# Side-chain replacements in an antibody against ribosomal protein bS16

The target is bS16, a protein of the small ribosomal subunit, from Desulforudis audaxviator. The site spans exposed strands, loops rich in acidic residues and a neighbouring helical surface.

Target sequence: MAVKIRLKRMGAKRDPFYRIVVSDARSPRDGRFIEQIGYYDPLEEPARISVDEAKARVWLQQGAQMTETVRSLFKKSGVLERLGAERAEERG

Starting antibody Fv: VH: QVQLVQSGAEVKKPGASVKVSCKGSGYNFRKSVAHWVRQAPGQRLEWIGEIAPKYGFTRYNQKFKGRVTLTVDISASTAYMELSSLRSEDTAVYYCARLLHNPKEEEIWGQGTLVTVSS VL: DVVMTQSPLSLPVTPGEPASISCRSSQSLSSTYYLFNFNWYLQKPGQSPQLLIYGISNRYSGVPDRFSGSGSGTDFTLKISRVEAEDVGVYYCMQELYEPITFGQGTKVEIK

Predicted complex (target, then binder):
């Protein structure tokens, strides 16, 4: 079963936020998901991100793939480094 | 004036449950994250978990998994912590807190709620 | 869990003298991404904890400049340049870079 870690857009048109979710790769983007493992609010000052890193680690170990948007978010927030999931070029 | 006001002290027997309330005022309750922290007599502070009403997201210290439930009533600007299967080791002062996220805002702690578990 | 270890656990002080409290973490708390990785709290007698220093060295609003924080990696220090009577209480280091949030044992500062 192929699973992805992706953002699911939520909130009002002028006040969006995102759930960070694990879903089946074949599921519609705005469809059902398996589990929420975090959230991201870009309109907070500073932007707010929260990730259940224990859950994220388990899913990544089981082969879940991050979308490039999620990977970029996790890199900027230090989550990728803390999970030990950086690519060699991301380490510098 | 931003404040968090908690419910009063409780005395419980082992095996019972307790539900502590924390009412916030003077800030946007829905958009804030509520944290719960406890302190047993003479012991260090211990984080229980957090709840973020806007995001529908709750995180728990794994130490309390299965025994703690965090909830909110947004219309009442009130957070709740329920701890079940109480033991004598759960005797502590329980705090709710709005931990700092924006350095221009305030960090606020409730006054604490003493929960005593004794037979 | 990240273990936070404070030294000393008891610190009797004379008013007007400096004080120094150390905290060591079991993992590096270095971060270029998160502002609140390492923090200091004071709990005065009979009161709730209050934030003193966030992000290793940033004084929280209203905190006197006699308080300063420093450190990196696993080693952190809180200094009080001239202790005043109102500074008594228990000081805690705290980290929130890693889940769960964890606190040190506390350092009880008393006037001797």
């Amino acid at each position: 079963m192929a699973v992805k870690i992706r953002l699911k857009r939520m909130g009002a048109k002028r006040d969006p936020f995102y759930r960070i979710v694990v879903s089946d790769a074949r599921s519609p983007r705005d469809g059902r998901f398996i589990e929420q493992i975090g959230y991201y609010d870009p309109l907070e000052e500073p932007a707010r991100i929260s990730v259940d890193e224990a859950k994220a680690r388990v899913w990544l170990q089981q082969g879940a793939q991050m979308t490039e948007t999620v990977r970029s978010l996790f890199k900027k927030s230090g989550v990728l480094e803390r999970l030990g999931a950086e690519r060699a070029e991301e380490r510098g | 004036q931003v404040q968090l006001v908690q419910s009063g002290a409780e005395v419980k027997k082992p095996g019972a449950s307790v539900k502590v309330s924390c009412k916030g005022s003077g800030y946007n309750f829905r958009k804030s994250v509520a944290h719960w922290v406890r302190q047993a007599p003479g012991q260090r502070l211990e984080w229980i978990g957090e709840i973020a009403p806007k995001y529908g997201f709750t995180r728990y210290n794994q130490k309390f998994k299965g025994r703690v439930t965090l909830t909110v009533d947004i219309s009442a600007s009130t957070a709740y912590m329920e701890l079940s299967s109480l033991r004598s080791e759960d005797t502590a002062v329980y705090y709710c807190a709005r931990l700092l996220h924006n350095p221009k805002e305030e960090e606020i702690w409730g006054q604490g709620t003493l929960v005593t578990v004794s037979s | 869990d990240v273990v936070m270890t404070q030294s000393p656990l008891s610190l009797p002080v004379t008013p007007g003298e400096p004080a120094s409290i150390s905290c060591r973490s079991s993992q590096s708390l270095s971060s270029t991404y998160y502002l609140f990785n390492f923090n200091w709290y004071l709990q005065k007698p009979g009161q709730s904890p209050q934030l003193l220093i966030y992000g290793i060295s940033n004084r929280y609003s209203g905190v006197p400049d006699r308080f300063s924080g420093s450190g990196s990696g696993t080693d952190f220090t809180l200094k009080i340049s001239r202790v005043e009577a109102e500074d008594v209480g228990v000081y805690y280091c705290m980290q929130e870079l890693y889940e769960p949030i964890t606190f040190g044992q506390g350092t009880k500062v008393e006037i001797k």

Binder residues carry H: for the heavy chain or L: for the light chain and are numbered sequentially along each; target residues have no prefix. Every structure and effect described here is predicted, and none rests on a binding measurement.

At the start, CDR-H2 lies across the strands, with H:Tyr55 and H:Phe57 against Tyr39 and H:Lys54 paired with Asp15 and Asp41. CDR-H3 meets the loop at Glu45 and Pro46, while the light chain reaches Ser77 and Arg82. Each candidate is made from the running best and compared with it.

## Candidate 1

What does H:Gly56→Lys do in CDR-H2? Predicted affinity rises, and this candidate becomes the running best.

The glycine only grazes Gln36. The lysine sits near Arg19, a like charge, so its own contacts do not explain the gain. Replacing a flexible glycine may steady the loop. Farther away, L:Tyr98 picks up contact with Glu86.

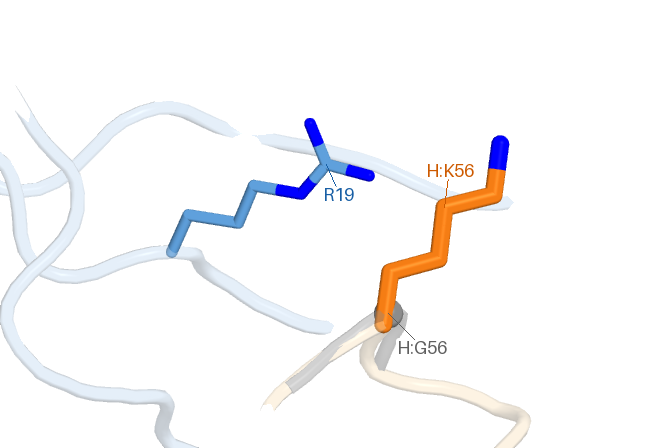
H:Gly56→Lys beside Arg19, with the old residue in gray, the new one in orange and the target in blue. The close-ups each come from a single predicted structure, whose polar contacts are dashed; only those that persist from model to model count as bonds in the text.

## Candidate 2

How does the design fare with H:Phe57→Ile/L:Tyr33→Asn, in CDR-H2 and CDR-L1? It ranks worse, and both replacements are dropped.

The phenylalanine covers the strand from Gln36 to Tyr39 and reaches Asp52, whereas isoleucine keeps only Gln36 and Tyr39. The tyrosine rests on Ser77 and Gly78, but asparagine hardly reaches the target. Losing broad aromatic surfaces is a plausible cause, though the cost cannot be assigned to either replacement.

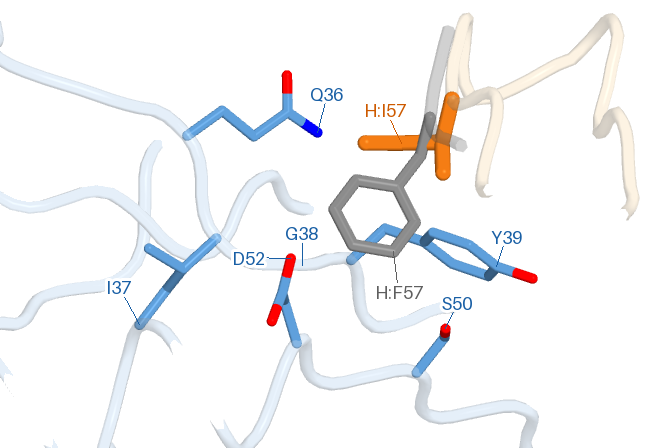
H:Phe57→Ile with the Gln36 to Tyr39 strand, Ser50 and Asp52.

## Candidate 3

What follows from H:Pro103→Val/H:Glu107→Asp in CDR-H3? The predicted effect is negative, so the running best stands.

Neither original residue has a lasting target contact, nor does the aspartate. Valine lies against Glu45 and bonds to it backbone to backbone, and H:Lys104 gains a salt bridge there. However, H:Glu105 comes close to the like-charged Glu44, and some packing on Tyr39 and Arg48 disappears. The proline may help hold a favorable loop shape, but this pair does not isolate it.

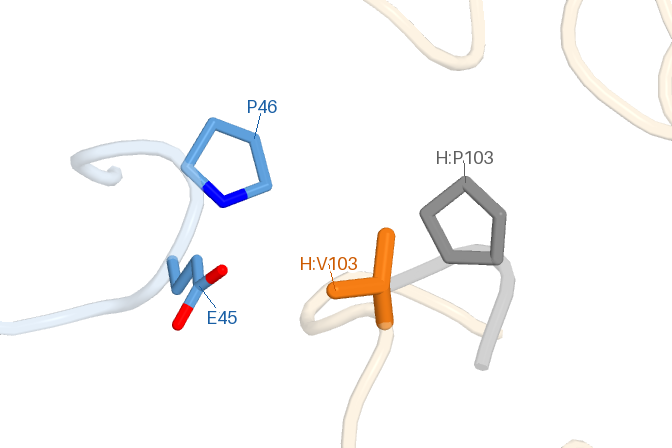
H:Pro103→Val next to Glu45 and Pro46.

## Candidate 4

Does H:Lys54→Arg/H:Lys56→Asp in CDR-H2 change the ranking? It stays about the same, and neither replacement is kept.

Arginine preserves the salt bridges to Asp15 and Asp41 and the contact with Phe17, adding a hydrogen bond to the Asp15 backbone. Aspartate turns the like-charge encounter with Arg19 into a salt bridge. Although this chemistry looks attractive, the result suggests that charge at H:56 matters little, unless the replacements offset each other.

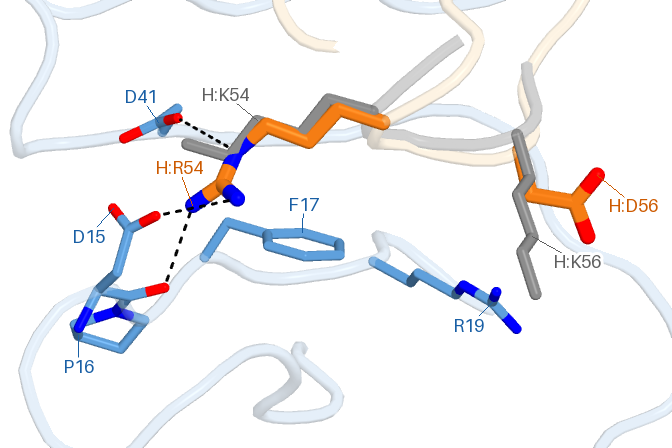
H:Lys54→Arg/H:Lys56→Asp among Asp15, Phe17, Arg19 and Asp41.

## Candidate 5

What is the effect of H:Lys31→Arg/L:Asn37→Pro, in CDR-H1 and CDR-L1? The candidate is slightly superior by the score, and both replacements enter the running best.

The lysine only brushes Asp15 and Arg48. Arginine forms salt bridges with Asp15 and Glu44, and its backbone hydrogen-bonds to Arg48. Its broad, positive guanidinium group seems well suited to these acidic loops. Neither residue at L:37 holds a target contact, but L:Tyr34 gains packing as L:Tyr33 loses it, so the proline may contribute by reshaping CDR-L1.

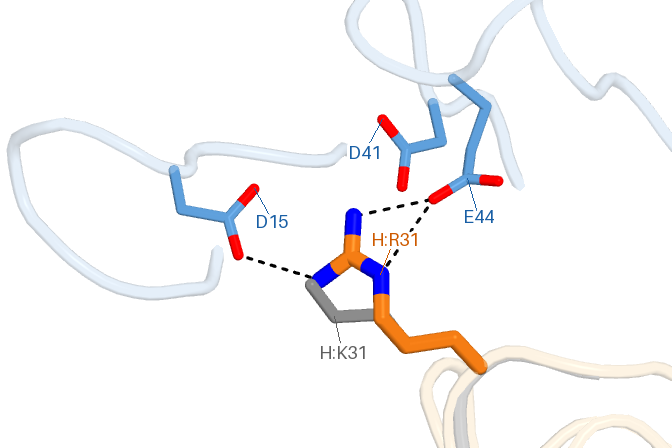
H:Lys31→Arg with Asp15, Asp41 and Glu44.

## Candidate 6

What happens with H:Phe57→His in CDR-H2? Predicted affinity is essentially unchanged, and phenylalanine stays.

Histidine still lies over Ile37, Gly38 and Tyr39, although it gives up Gln36 and Asp52. Set beside the isoleucine of candidate 2, this hints that a flat ring suits the strand surface, where Gly38 has no side chain in the way.

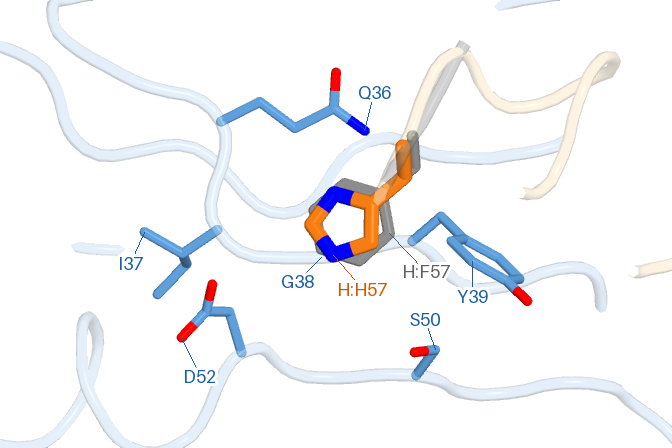
H:Phe57→His with the Gln36 to Tyr39 strand, Ser50 and Asp52.

## Candidate 7

Where does L:Thr32→Ser/L:Leu97→Lys, in CDR-L1 and CDR-L3, leave the design? It ranks about level with the running best and is not adopted.

Serine hydrogen-bonds to the backbone of Ser77, a residue that threonine scarcely reaches. Lysine retains the leucine's contacts with Arg82 and adds a salt bridge to Glu81. Meanwhile H:Tyr55 and H:Arg59 lose contacts. Those losses may cancel the gains, and exposed polar bonds often add little because they compete with water.

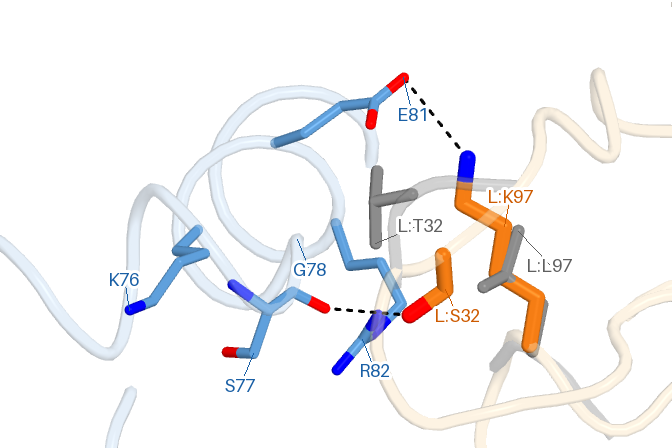
L:Thr32→Ser/L:Leu97→Lys near Ser77, Glu81 and Arg82.

## Candidate 8

How does H:Asn102→Gln/L:Thr32→Ser, in CDR-H3 and CDR-L1, compare? Predicted affinity falls, and the pair is discarded.

Asparagine hydrogen-bonds to the Glu45 backbone. Glutamine, longer by a methylene, loses that bond and merely skims Glu45 and Pro46. The bonds from H:Arg31 to Arg48 and from H:Arg59 to Ser50 also vanish, and this time the serine makes no stable contact. Since serine is tolerated in candidate 7, glutamine is the likelier cause, though it is not tested alone.

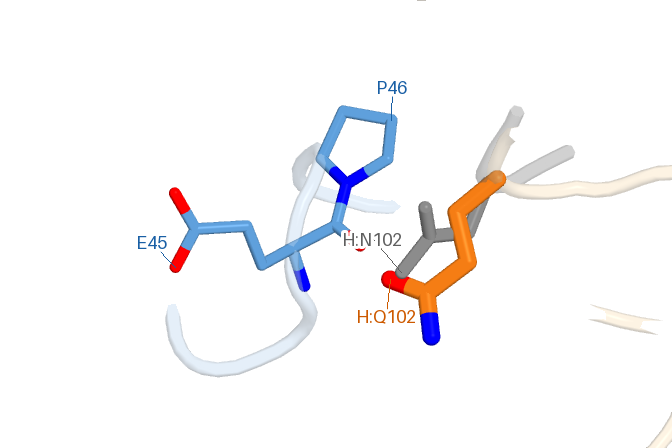
H:Asn102→Gln beside Glu45 and Pro46.

## Candidate 9

What comes of H:Lys56→Gly/L:Phe38→Leu, in CDR-H2 and CDR-L1? The result is inferior by the score, leaving the running best in place.

Restoring glycine removes the like charge near Arg19, yet H:Lys54 loses its packing on Phe17 and H:Tyr55 its backbone bond to Gln36. This agrees with the idea that a side chain at H:56 steadies the loop. Neither residue at L:38 contacts the target consistently, but an indirect effect there remains possible.

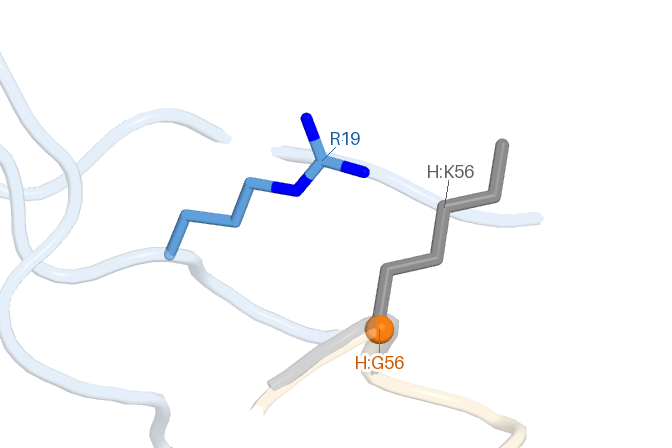
H:Lys56→Gly beside Arg19.

## Candidate 10

How does the design respond to H:His101→Tyr/H:Pro103→Thr in CDR-H3? It ranks worse, and neither replacement goes forward.

Like histidine, tyrosine rests on Pro46 and Arg48 and bonds to the Pro46 backbone. It also bonds to the backbones of Ala47 and Arg48. Threonine, like proline, makes no lasting contact. Elsewhere, H:Arg31 and H:Tyr55 lose contacts with Arg48, and H:Arg59 loses its bond to Ser50. Either the larger ring or the missing proline could be responsible.

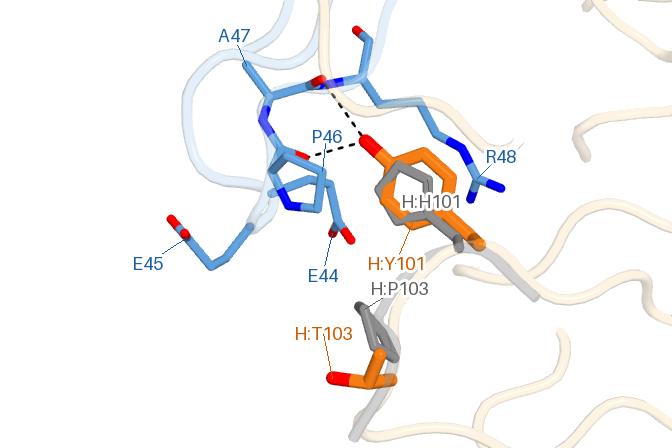
H:His101→Tyr/H:Pro103→Thr along the stretch from Glu44 to Arg48.

## Candidate 11

What does L:Leu97→Gln/L:Tyr98→Gln do in CDR-L3? The predicted effect is about neutral, and the original residues remain.

Both originals lean on Arg82. Glutamine at L:97 loses that packing but keeps the hydrogen bond made by its own backbone, while glutamine at L:98 still lies against Arg82. This part of the helix apparently does not require large hydrophobic partners.

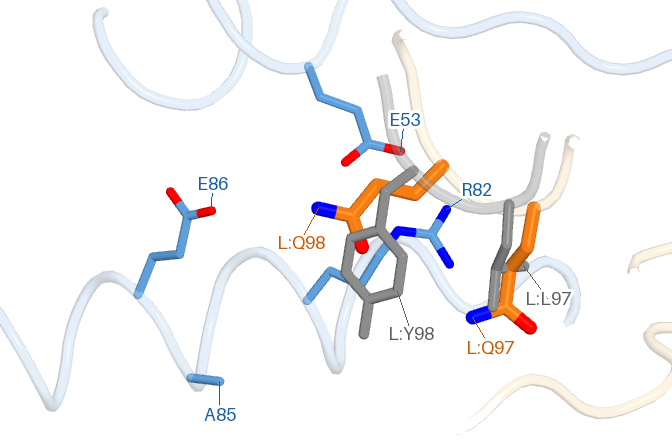
L:Leu97→Gln/L:Tyr98→Gln with Glu53, Arg82, Ala85 and Glu86.

## Candidate 12

Does L:Tyr98→His in CDR-L3 move predicted affinity? It holds roughly steady, so tyrosine is retained.

The smaller ring settles on Gly78 instead of Arg82. In the heavy chain, H:Arg30 gains a salt bridge with Asp15, while CDR-H2 loses contacts with Phe17 and Gln36. Together with candidate 11, this suggests that L:98 is a tolerant position.

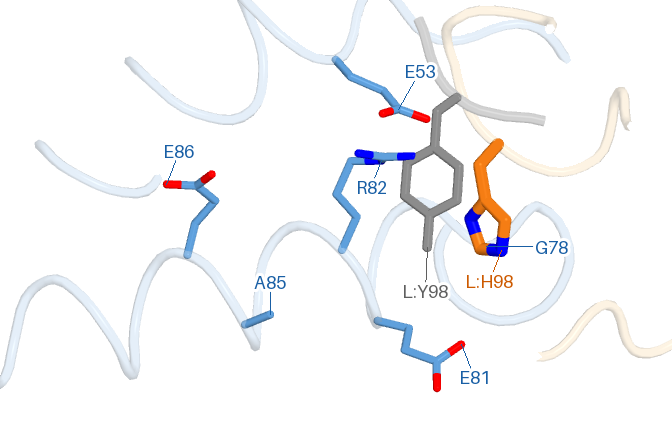
L:Tyr98→His near Gly78, Arg82 and Glu86.

## Candidate 13

What does H:His101→Tyr do on its own in CDR-H3? Predicted affinity falls, and histidine stays.

Tyrosine again adds hydrogen bonds to the backbones of Ala47 and Arg48. Again H:Arg31 and H:Tyr55 lose contacts with Arg48, and H:Arg59 loses its bond to Ser50. The tyrosine alone is therefore enough to lower the ranking, probably because its bulk disturbs the fit of neighbouring loops. Extra local hydrogen bonds need not improve an interface as a whole.

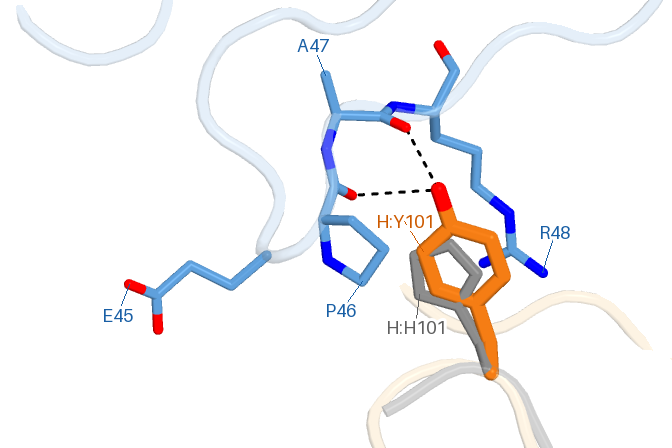
H:His101→Tyr with Glu45, Pro46, Ala47 and Arg48.

## Candidate 14

How does L:Leu35→Lys/L:Glu99→Gln, in CDR-L1 and CDR-L3, fare? It ranks slightly better and becomes the running best.

The glutamate bonds to the Glu53 backbone but sits close to the negative Asp52. Neutral glutamine keeps that bond, adds one to the Val51 backbone and nestles against Glu53. Lysine at L:35 makes only glancing contact with Pro46, where leucine has no steady contact. Relief of charge repulsion is the likelier explanation, although the replacements are not separated.

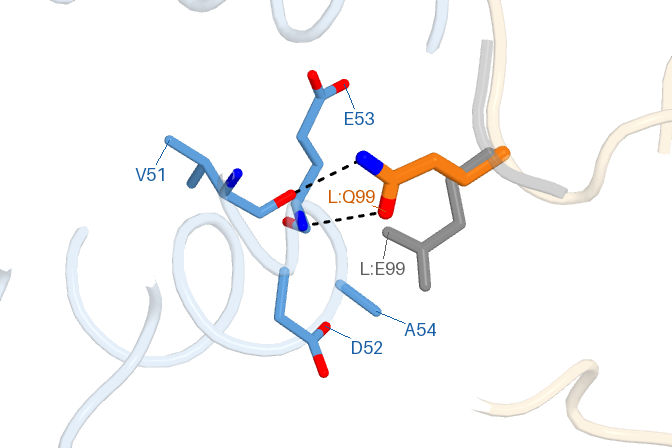
L:Glu99→Gln beside Val51, Asp52, Glu53 and Ala54.

## The resulting design

Candidate 14 is the overall best and ranks far better than the start. It carries H:Lys31→Arg/H:Gly56→Lys/L:Leu35→Lys/L:Asn37→Pro/L:Glu99→Gln, and its interface is predicted with confidence.

Final sequence: VH: QVQLVQSGAEVKKPGASVKVSCKGSGYNFRRSVAHWVRQAPGQRLEWIGEIAPKYKFTRYNQKFKGRVTLTVDISASTAYMELSSLRSEDTAVYYCARLLHNPKEEEIWGQGTLVTVSS VL: DVVMTQSPLSLPVTPGEPASISCRSSQSLSSTYYKFPFNWYLQKPGQSPQLLIYGISNRYSGVPDRFSGSGSGTDFTLKISRVEAEDVGVYYCMQELYQPITFGQGTKVEIK

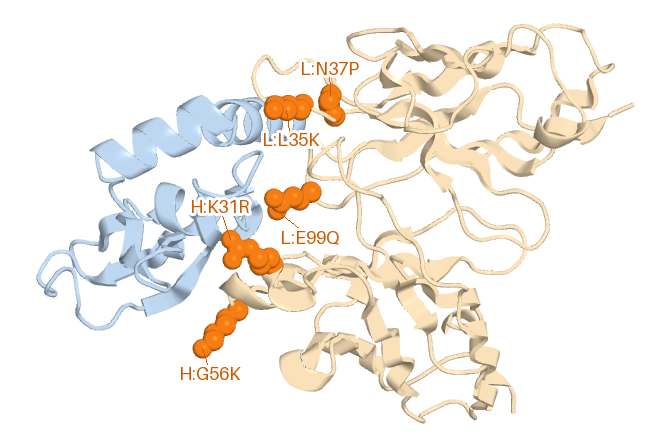
The final complex, with the target in pale blue, the binder in pale orange and the side chains that differ from the start as orange spheres.

## What this target wants from a binder

The predictions favor positive side chains facing Asp15, Asp41 and Glu44: arginine at H:31, and lysine or arginine at H:54. They favor flat rings over the strands around Tyr39, with tyrosine retained at H:55 and phenylalanine or histidine at H:57. At H:56, lysine is preferred to glycine, apparently for reasons other than charge.

Along Glu45 to Arg48, the compact H:His101 and H:Asn102 supply hydrogen bonds to the target backbone. The bond from H:Arg59 to Ser50 also seems worth preserving, since its loss recurs in candidates that rank worse. In the light chain, a neutral amide at L:99 appears to suit the surface by Asp52, while L:97 and L:98 accept varied side chains near Arg82.

The predictions argue against glycine at H:56 and tyrosine at H:101. With less certainty, because the evidence comes from paired replacements, they also discourage lengthening H:Asn102, replacing H:Pro103, removing the rings at H:57 and L:33 together, and leaving a negative charge beside Asp52.